# Reading a Nanobody Interface, One Replacement at a Time

The target is an acylphosphatase from the Patescibacteria group, and the sequence used here may be one domain of a longer protein: MVQQRLEATISGRVQMVMYRDFVQRYARKLGIAGWVQNNDDGTVTVVAVGDPETLKKFEFQLQKGSVGSRVDDVEASYSETKQAEKFYGFEIRF

The binder is a nanobody, a single antibody domain that meets its target mainly through three loops, CDR1, CDR2 and CDR3. The starting design is: EVQLVESGGGLVQPGGSLRLSCAASGYTVSTANNGWYRQAPGKGREFVAAILWDGDTDYADSVKGRFTISRDNSKNTVYLQMNSLRAEDTAVYYCAAWVKRGVIRSYWGQGTQVTVSS

Predicted complex (target, then binder):
Amino acid sequence: MVQQRLEATISGRVQMVMYRDFVQRYARKLGIAGWVQNNDDGTVTVVAVGDPETLKKFEFQLQKGSVGSRVDDVEASYSETKQAEKFYGFEIRF
Amino acid sequence: EVQLVESGGGLVQPGGSLRLSCAASGYTVSTANNGWYRQAPGKGREFVAAILWDGDTDYADSVKGRFTISRDNSKNTVYLQMNSLRAEDTAVYYCAAWVKRGVIRSYWGQGTQVTVSS
């Protein structure tokens, strides 16, 4: 199984609208490991590791967004996984 | 410049059907994720359906089995076939696209009104 690393920054009305909860729920449903975090500038950062097809489906959920959110931009990059980087599921960070 | 123009809305009786069209320009629909949202008065905007660049589809639970999203790449147009319409489907329907321009950016149409009443 070949895994990839997705790093995304999401802009829009994406804080205080249960967006991180939405992201965590779908990541866990898809078996994706990583984390999601609100940033001080009002954006959200997501780091996710999984197989390419699953990450594609997950990225669409980032675009779709939670009820009440409005996703304006998704800045996403895919890269190879990092050997020192280990995740124990999908977590919300501060 | 990306533009999305919806058409096909109107007044229909419960149990009826409508087909919405979203004519896209400034990008190729087969290279992007395209979708439909709706907003009823006093409510938030609600996801309805999407068709992804690879042809995969996604539907809100409330419309599964009744609505079908599709696209015609030769016309650069996305469709929403709405069957078995109910009063709760009454809303303004918005076409949406997530188009890569360095980043993936959302674009929205102006909306078309769908009203389901007897």
């Amino acid at each position: 199984m070949v895994q990839q690393r997705l790093e995304a920054t999401i802009s829009g009305r994406v804080q205080m609208v249960m967006y991180r909860d939405f992201v965590q729920r779908y990541a866990r449903k898809l078996g994706i490991a990583g984390w999601v975090q609100n940033n001080d500038d009002g954006t959200v950062t997501v780091v996710a590791v999984g197989d390419p097809e699953t990450l594609k489906k997950f990225e669409f959920q980032l675009q779709k967004g939670s009820v009440g959110s409005r996703v304006d931009d998704v800045e996403a990059s895919y890269s190879e996984t990092k050997q020192a980087e280990k995740f124990y599921g999908f977590e919300i960070r501060f | 410049e990306v533009q999305l123009v919806e058409s096909g809305g109107g007044l229909v009786q419960p149990g009826g059907s409508l087909r919405l069209s979203c004519a896209a320009s400034g990008y190729t629909v087969s290279t992007a994720n395209n979708g439909w949202y709706r907003q009823a008065p006093g409510k938030g905007r609600e996801f309805v359906a999407a068709i992804l660049w690879d042809g995969d589809t996604d539907y809100a639970d409330s419309v599964k089995g009744r609505f079908t999203i599709s696209r015609d790449n030769s016309k650069n147009t996305v469709y929403l076939q709405m069957n078995s319409l109910r009063a709760e489907d009454t809303a303004v329907y918005y076409c949406a696209a997530w188009v890569k321009r360095g980043v993936i950016r959302s674009y929205w149409g102006q909306g078309t009104q769908v009203t389901v009443s007897s």

Every structure and every binding outcome below comes from computation; nothing has been measured. Residues are numbered sequentially along each chain, not by an antibody scheme.

## The site and the starting contacts

The site on the target joins a helix to a neighboring strand. The helix offers the aromatic ring of Phe60, the polar Gln61 and Gln63, and the positive charges of Lys56, Lys57 and Lys64, with the acids Glu53 and Glu59 among them. The strand brings Val71, Asp72, Asp73, Val74 and Glu75, with Arg70 at its start.

The binder divides the work. CDR2 covers the helix: Ala50 and Leu52 rest on Phe60, Trp53 lies on Lys56, and Asp56 and Asp58 form salt bridges with Lys57 and Lys64. In CDR1, Asn33 touches Phe60 and hydrogen-bonds to Gln63. CDR3 reaches from helix to strand, from Trp98 at Phe60 and Gln63 to Arg105, which pairs with Asp73.

Each step below makes one or more replacements in the best design so far, called the reference. For each, try to guess the outcome from the chemistry before reading on.

## CDR2 over the helix, CDR3 across to the strand

Step 1 is L52I/D54Y, in CDR2. It is strongly disfavored by the calculation, so the starting design remains the reference. Before the change, Leu52 packs against the target's Phe60, while Asp54 sits near Glu53, a neighbor of the same charge. Afterward, the model cannot place either new side chain with confidence. Removing an acid from beside Glu53 looks reasonable on paper, but the two replacements arrive together, and the contacts do not show which one does the harm.

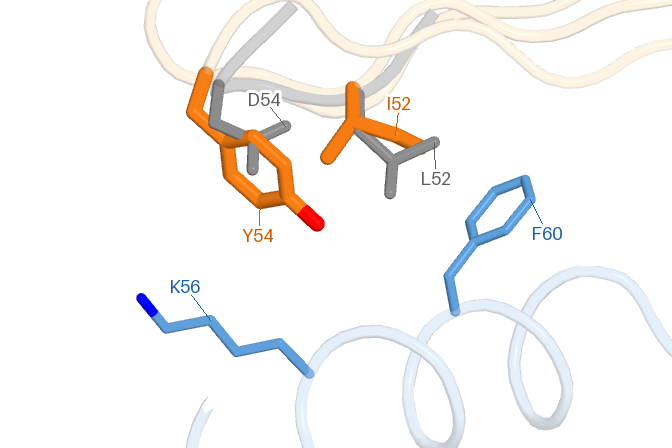
L52I/D54Y in CDR2, with the old side chains in gray, the new ones in orange and the target's Lys56 and Phe60 in blue. These views use one predicted model apiece and draw its polar contacts as dashes; the description keeps to bonds found in a majority of the models.

Step 2 is W98Q, at the start of the CDR3 contacts. It ranks far worse, and the reference stays. Trp98 lies against Phe60 and Gln63 of the target, and its side chain also hydrogen-bonds to the backbone of Gln63. Gln98 has no reliable modelled position. It is polar and lacks an aromatic ring, so a likely reason is that this particular placement of the binder leans on the broad surface of Trp98.

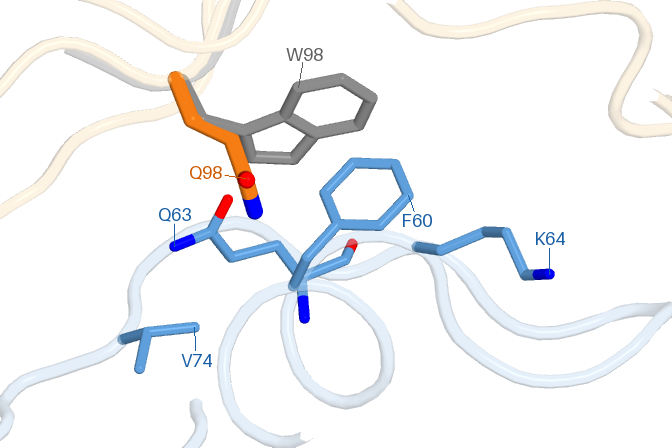
W98Q laid onto the earlier design's pose, with the target's Phe60, Gln63, Lys64 and Val74.

Step 3 is R105I, further along CDR3. This is a large predicted loss, and the reference is unchanged. Arg105 forms a salt bridge with the target's Asp73. Isoleucine is uncharged and cannot replace that bond, which probably explains the result; the model finds no dependable placement for it.

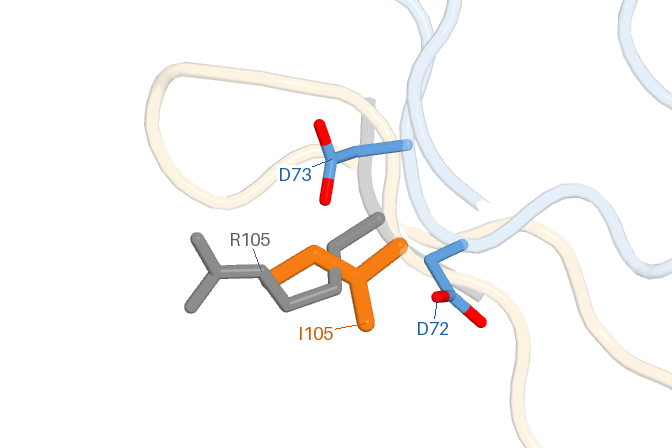
R105I in CDR3, near the target's Asp72 and Asp73.

## CDR2 position 58 and its CDR3 neighbors

Step 4 is D58E, in CDR2. It is superior by the score and becomes the new reference. Asp58 makes a salt bridge with the target's Lys64. Glu58 keeps that bond, and also packs on Phe60 and hydrogen-bonds to Gln61. The acid is the same but its side chain is longer, which plausibly lets it reach more of the helix. Elsewhere, Asp56 gains a salt bridge with Lys56, while Ile104 gives up its packing on Val74.

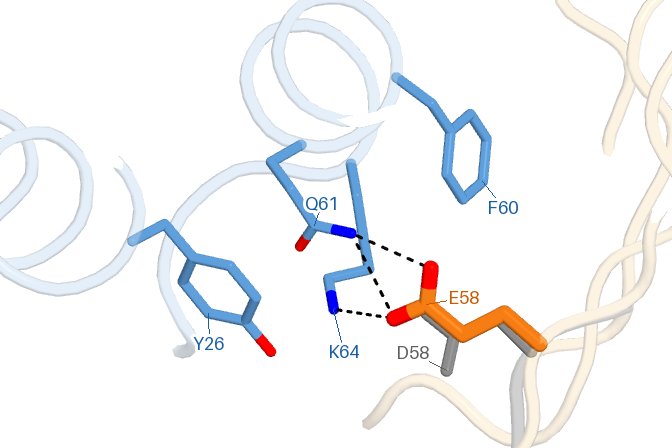
D58E in CDR2, with the target's Tyr26, Phe60, Gln61 and Lys64.

Step 5 is W98Q again, now alongside Glu58. It is still far inferior by the score, and the reference holds. Trp98 has the same contacts as before, with Phe60 and with both the side and backbone of Gln63, and Gln98 again lacks a trustworthy position. The better contacts at position 58 evidently do not compensate, and the earlier inference about the lost aromatic surface still fits.

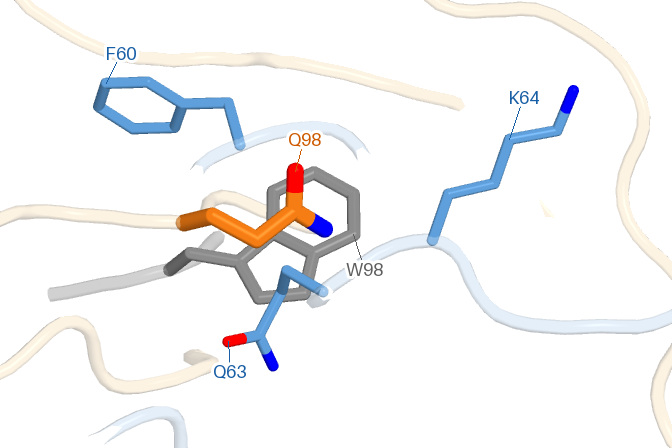
W98Q in the design carrying Glu58, with the target's Phe60, Gln63 and Lys64.

Step 6 is E58N. It ranks worse, so Glu58 stays in the reference. Asn58 still rests on the target's Phe60, but the hydrogen bond to Gln61 and the salt bridge with Lys64 are gone. Asparagine is polar but neutral, and the missing charge opposite Lys64 is the likeliest cause.

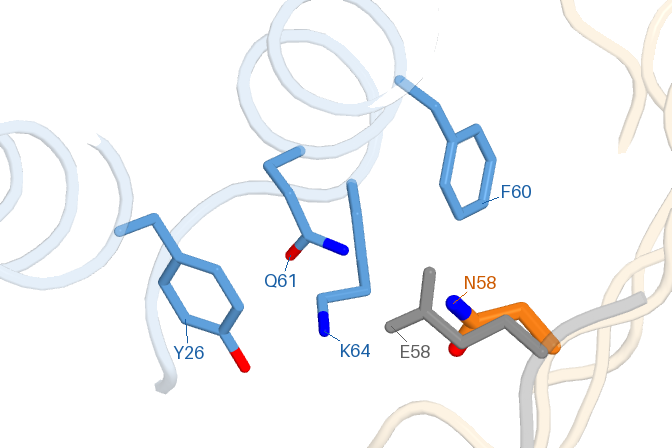
E58N in CDR2, with the target's Tyr26, Phe60, Gln61 and Lys64.

Step 7 is R105S/S106Y, in CDR3. The calculation disfavors it by a wide margin, and the reference stands. Arg105 holds Asp73 through its charge. Ser106 hydrogen-bonds through its side chain to the backbone of Val71, and pairs backbone to backbone with Asp72. Neither replacement settles into a confident position. Serine cannot supply the charge of arginine, and tyrosine is much bulkier than serine, but this step cannot divide the loss between them.

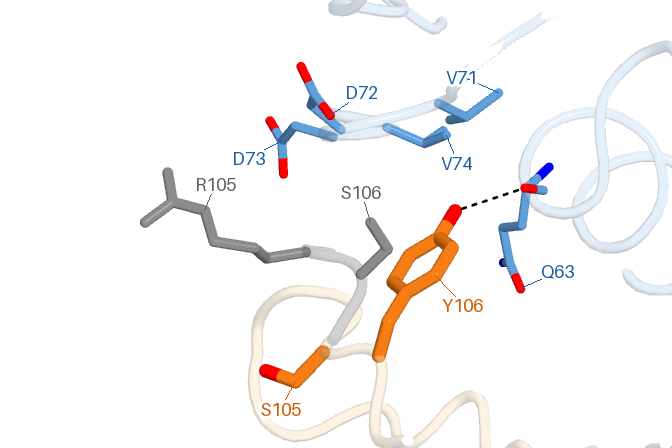
R105S/S106Y in CDR3, with the target's Gln63, Val71, Asp72, Asp73 and Val74.

## CDR1 and the middle of CDR3

Step 8 is N33L/I104Q, pairing CDR1 with CDR3. It ranks far worse and is not carried forward. Asn33 touches the target's Phe60 and hydrogen-bonds to Gln63; Ile104 packs on Gln63 and pairs with the backbone of Val74. The model is unsure where both new residues go. Leucine cannot make the side-chain hydrogen bond of asparagine, which may contribute, but the effect of I104Q remains unseparated.

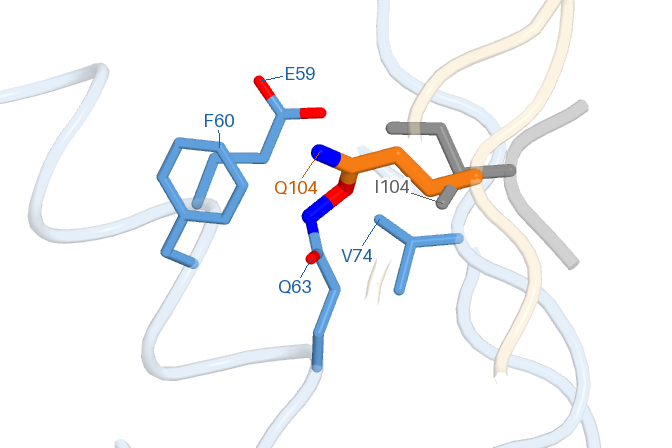
I104Q in CDR3, with the target's Glu59, Phe60, Gln63 and Val74.

Step 9 is N33L/V103L. This too is a large predicted loss, leaving the reference as it was. Val103 packs on Asp73 and Glu75 of the target, and Leu103 would offer a similar greasy surface, yet no confident placement emerges for it or for Leu33. N33L is common to this step and the previous one, which makes it a suspect, though neither step tests it alone.

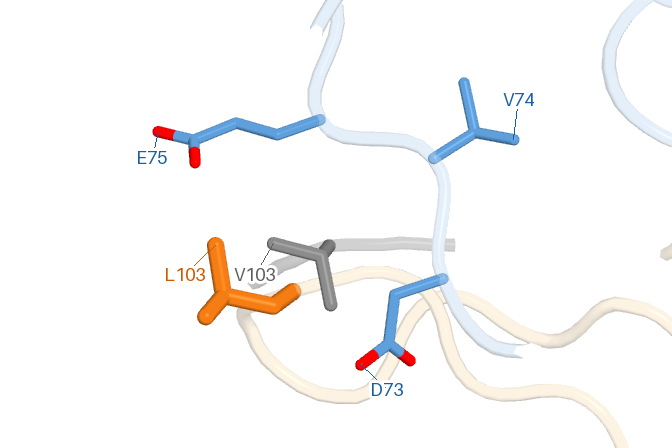
V103L laid onto the earlier design's pose, with the target's Asp73, Val74 and Glu75.

Step 10 is V103I/I104T. It is favored by the calculation and becomes the new reference. The direct contacts hardly change: Ile103 packs on Asp73 and Glu75 as Val103 did, and Thr104 keeps both the packing on Gln63 and the backbone pairing with Val74. In CDR2, Asp56 moves its salt bridge from Lys56 to Lys57, and Asp54 loses one with Lys56. These contacts do not explain the gain, and the two replacements cannot be credited separately.

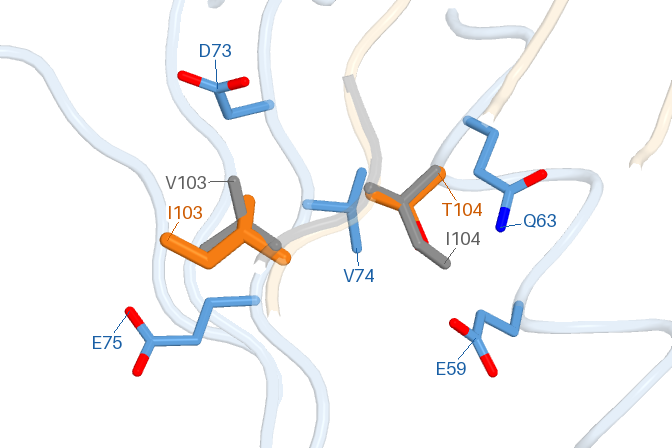
V103I/I104T in CDR3, with the target's Glu59, Gln63, Asp73, Val74 and Glu75.

## The charged edge of CDR2, and CDR1 beside it

Step 11 is D56N. It is inferior by the score, and Asp56 is retained. Asp56 forms a salt bridge with the target's Lys57, whereas Asn56 makes no lasting contact with the target. The two side chains are nearly the same size, so the lost negative charge is the natural suspect.

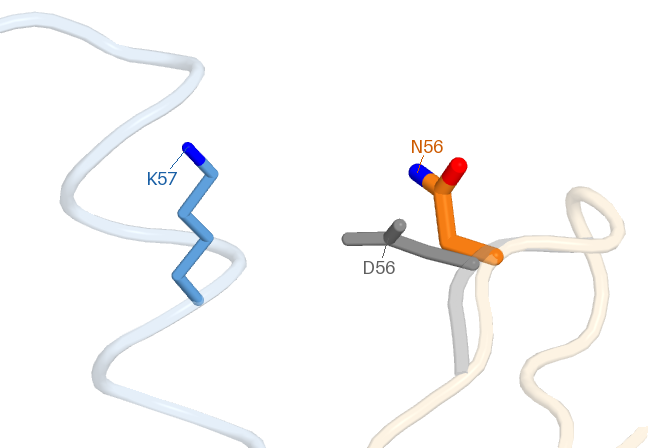
D56N in CDR2, facing the target's Lys57.

Step 12 is N33W, on its own in CDR1. It ranks far worse, and the reference does not change. Asn33 is small and polar, touching Phe60 and hydrogen-bonding to Gln63. Trp33 is far larger, and the model cannot position it confidently. Its bulk may simply not fit where asparagine does.

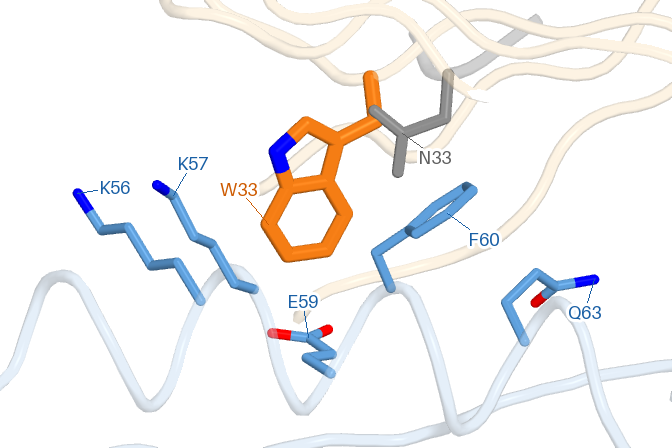
N33W in CDR1, with the target's Lys56, Lys57, Glu59, Phe60 and Gln63.

Step 13 is E58R. The score drops heavily, a large predicted loss, and Glu58 remains. In the reference, Glu58 hydrogen-bonds to Gln61 and forms a salt bridge with Lys64. Arg58 reverses the charge, so it would probably repel Lys64 where glutamate attracts it. No confident position is found for it.

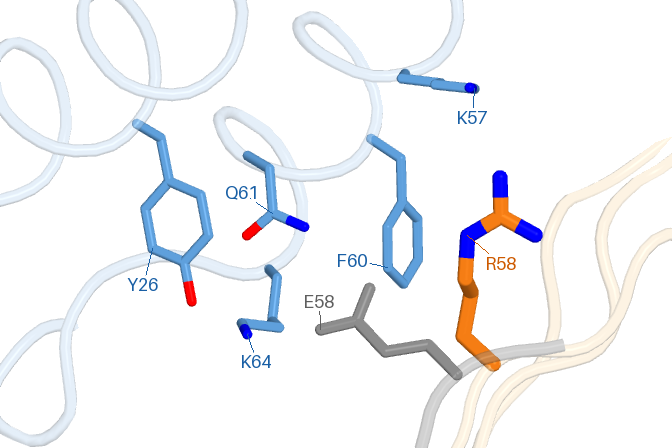
E58R in CDR2, with the target's Tyr26, Lys57, Phe60, Gln61 and Lys64.

## CDR3 along the strand and back to the helix

Step 14 is T104S/S106D. It is strongly disfavored by the calculation, and the reference is kept. Thr104 packs on Gln63 and pairs with the backbone of Val74; Ser106 bonds to the backbone of Val71 and pairs with that of Asp72. Both new side chains lack a confident placement. Asp106 would bring a negative charge close to the target's own Asp72, a plausible source of trouble, but T104S may also play a part.

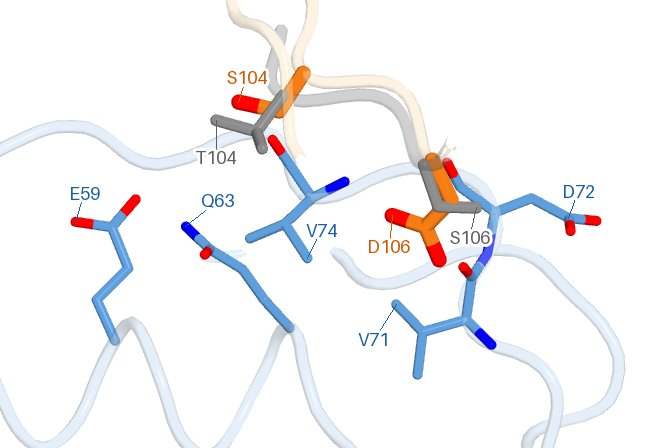
T104S/S106D laid onto the earlier design's pose, with the target's Glu59, Gln63, Val71, Asp72 and Val74.

Step 15 is R105G. It ranks far worse, so Arg105 stays. Glycine has no side chain beyond a hydrogen atom, and the salt bridge with Asp73 dwindles to a marginal touch. Losing the charged side chain is the probable reason.

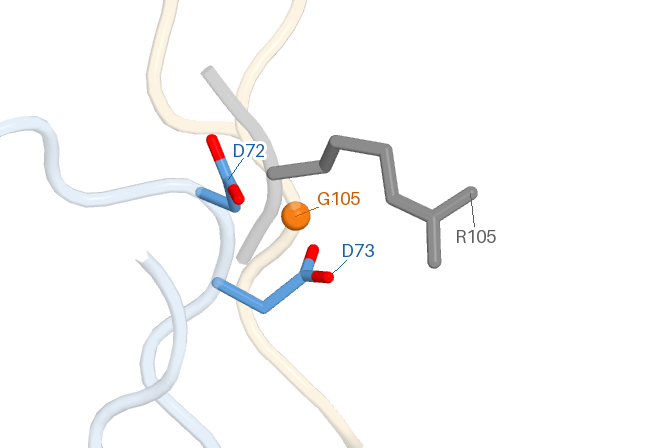
R105G in CDR3, near the target's Asp72 and Asp73.

Step 16 is R105N. Again the predicted loss is large and the reference holds. This case is instructive because Asn105 does keep a hydrogen bond to Asp73. A polar contact alone therefore seems a poor substitute here for the positive charge of arginine.

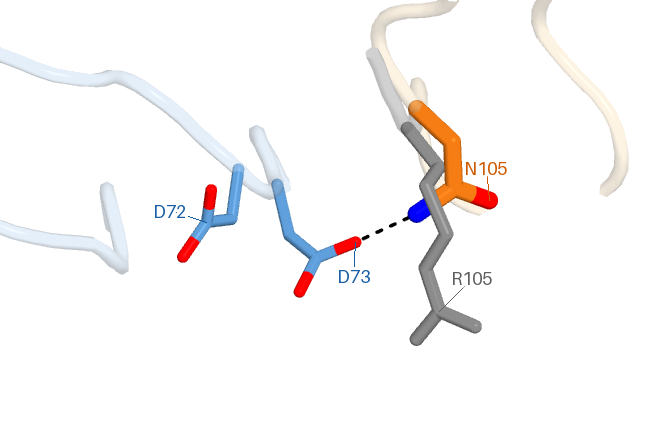
R105N in CDR3, near the target's Asp72 and Asp73.

Step 17 is I103L. It ranks about level with the reference, which is left as it is. Leu103 packs on the target's Asp73 and Glu75, just as Ile103 does. The two side chains are equally greasy and alike in size, which fits the near tie.

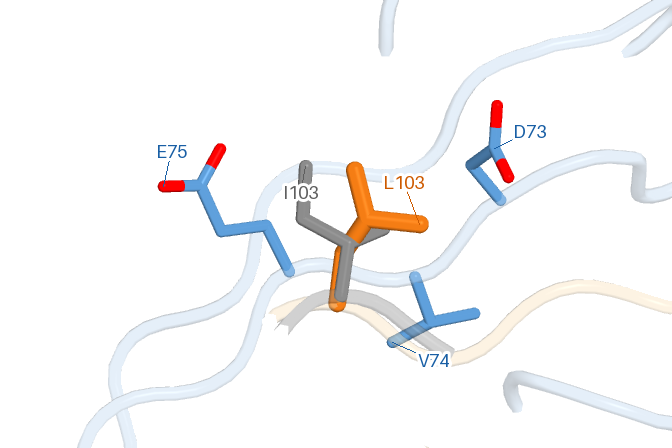
I103L in CDR3, with the target's Asp73, Val74 and Glu75.

Step 18 is W98Q, in a reference that now carries Glu58, Ile103 and Thr104. This time it is superior by the score, and it becomes the new reference. The whole binder shifts on the target. Trp98 gives up its contacts with Phe60 and Gln63, while the side chain of Gln98 hydrogen-bonds to the backbone of Glu59 and Phe60 and packs on Glu59 and Gln63. In CDR1, the backbone of Thr31 and the side chain of Asn33 now bond to Lys56, the latter at its backbone.

There are costs. Asn33 leaves Phe60 and Gln63, Tyr37 loses its hydrogen bond to the backbone of Lys64, and Arg45 comes near the like-charged Arg70. A polar side chain suits exposed backbone, which may help in the new placement. Why the shift appears in this background and not in the earlier ones is not explained by the contacts.

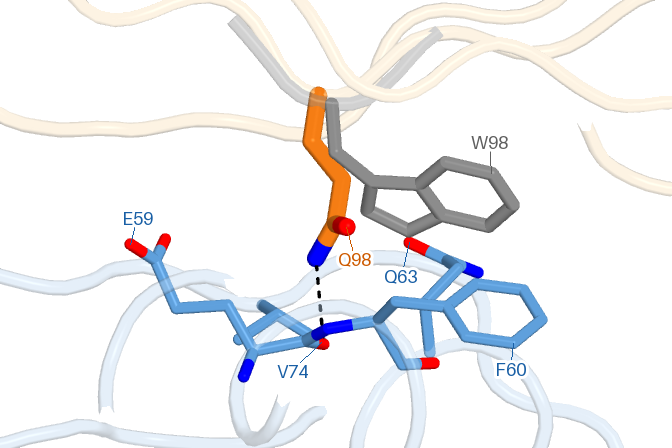
W98Q with the old binder laid onto the new pose, and the target's Glu59, Phe60, Gln63 and Val74.

## The best design and its interface

The best design combines D58E, V103I, I104T and W98Q, and it ranks far better than the starting design: EVQLVESGGGLVQPGGSLRLSCAASGYTVSTANNGWYRQAPGKGREFVAAILWDGDTEYADSVKGRFTISRDNSKNTVYLQMNSLRAEDTAVYYCAAQVKRGITRSYWGQGTQVTVSS

Its modelled interface is confident. Ala50, Leu52 and Phe47 cover Phe60, joined by Glu58, which also holds Gln61 and Lys64. Asp54 and Asp56 both pair with Lys57. On the strand, Thr104 now pairs with the backbone of Ala76, Arg105 keeps its salt bridge with Asp73, and Ser106 bonds to Gln63 and to the backbone of Val74. Arg45, though near Arg70, gains a salt bridge with Asp72.

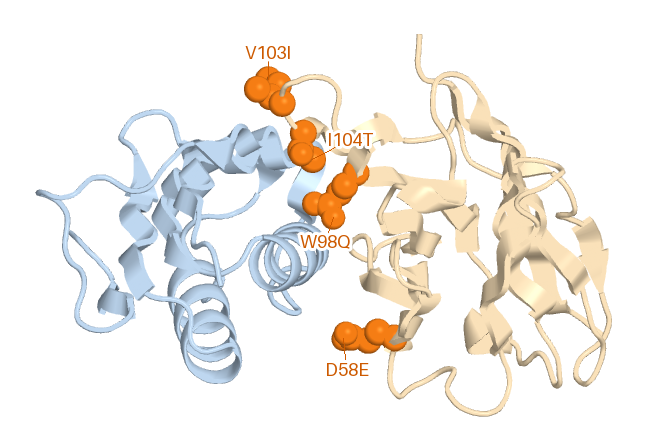
The whole final complex, with the target in pale blue, the binder in pale orange and the side chains that differ from the start as orange spheres.

## What this target wants from a binder

The predictions favor matching charge to charge. Against the lysines of the helix, CDR2 does best with acids. At position 58, glutamate ranks above aspartate, asparagine ranks worse than glutamate, and arginine far worse. At position 56, aspartate ranks above asparagine. Against Asp73 on the strand, position 105 calls for arginine: isoleucine, glycine and asparagine each fail badly alone, and serine fails in a pair.

Phe60 wants a modest greasy cover, which Ala50 and Leu52 supply throughout. L52I was tried only together with D54Y, so neither is condemned separately. Position 33 favors a small polar asparagine. Tryptophan does far worse there, and leucine appears only in pairs that fail.

Along the strand, position 103 accepts isoleucine or leucine about equally. Threonine at 104 arrived with V103I, and glutamine and serine there were tried only in failing pairs, so its own merit is unproven. Serine at 106 is best left alone for now, as tyrosine and aspartate were likewise seen only in failing pairs.

Position 98 carries the broadest lesson. The same W98Q is predicted to be harmful in two backgrounds and helpful in a third, where the binder sits differently. A replacement is judged together with its surroundings, so one that fails early may merit another try once the reference has changed. What the predictions advise against most clearly is removing the positive charge at 105, reversing the negative charge at 58, or placing a large ring at 33.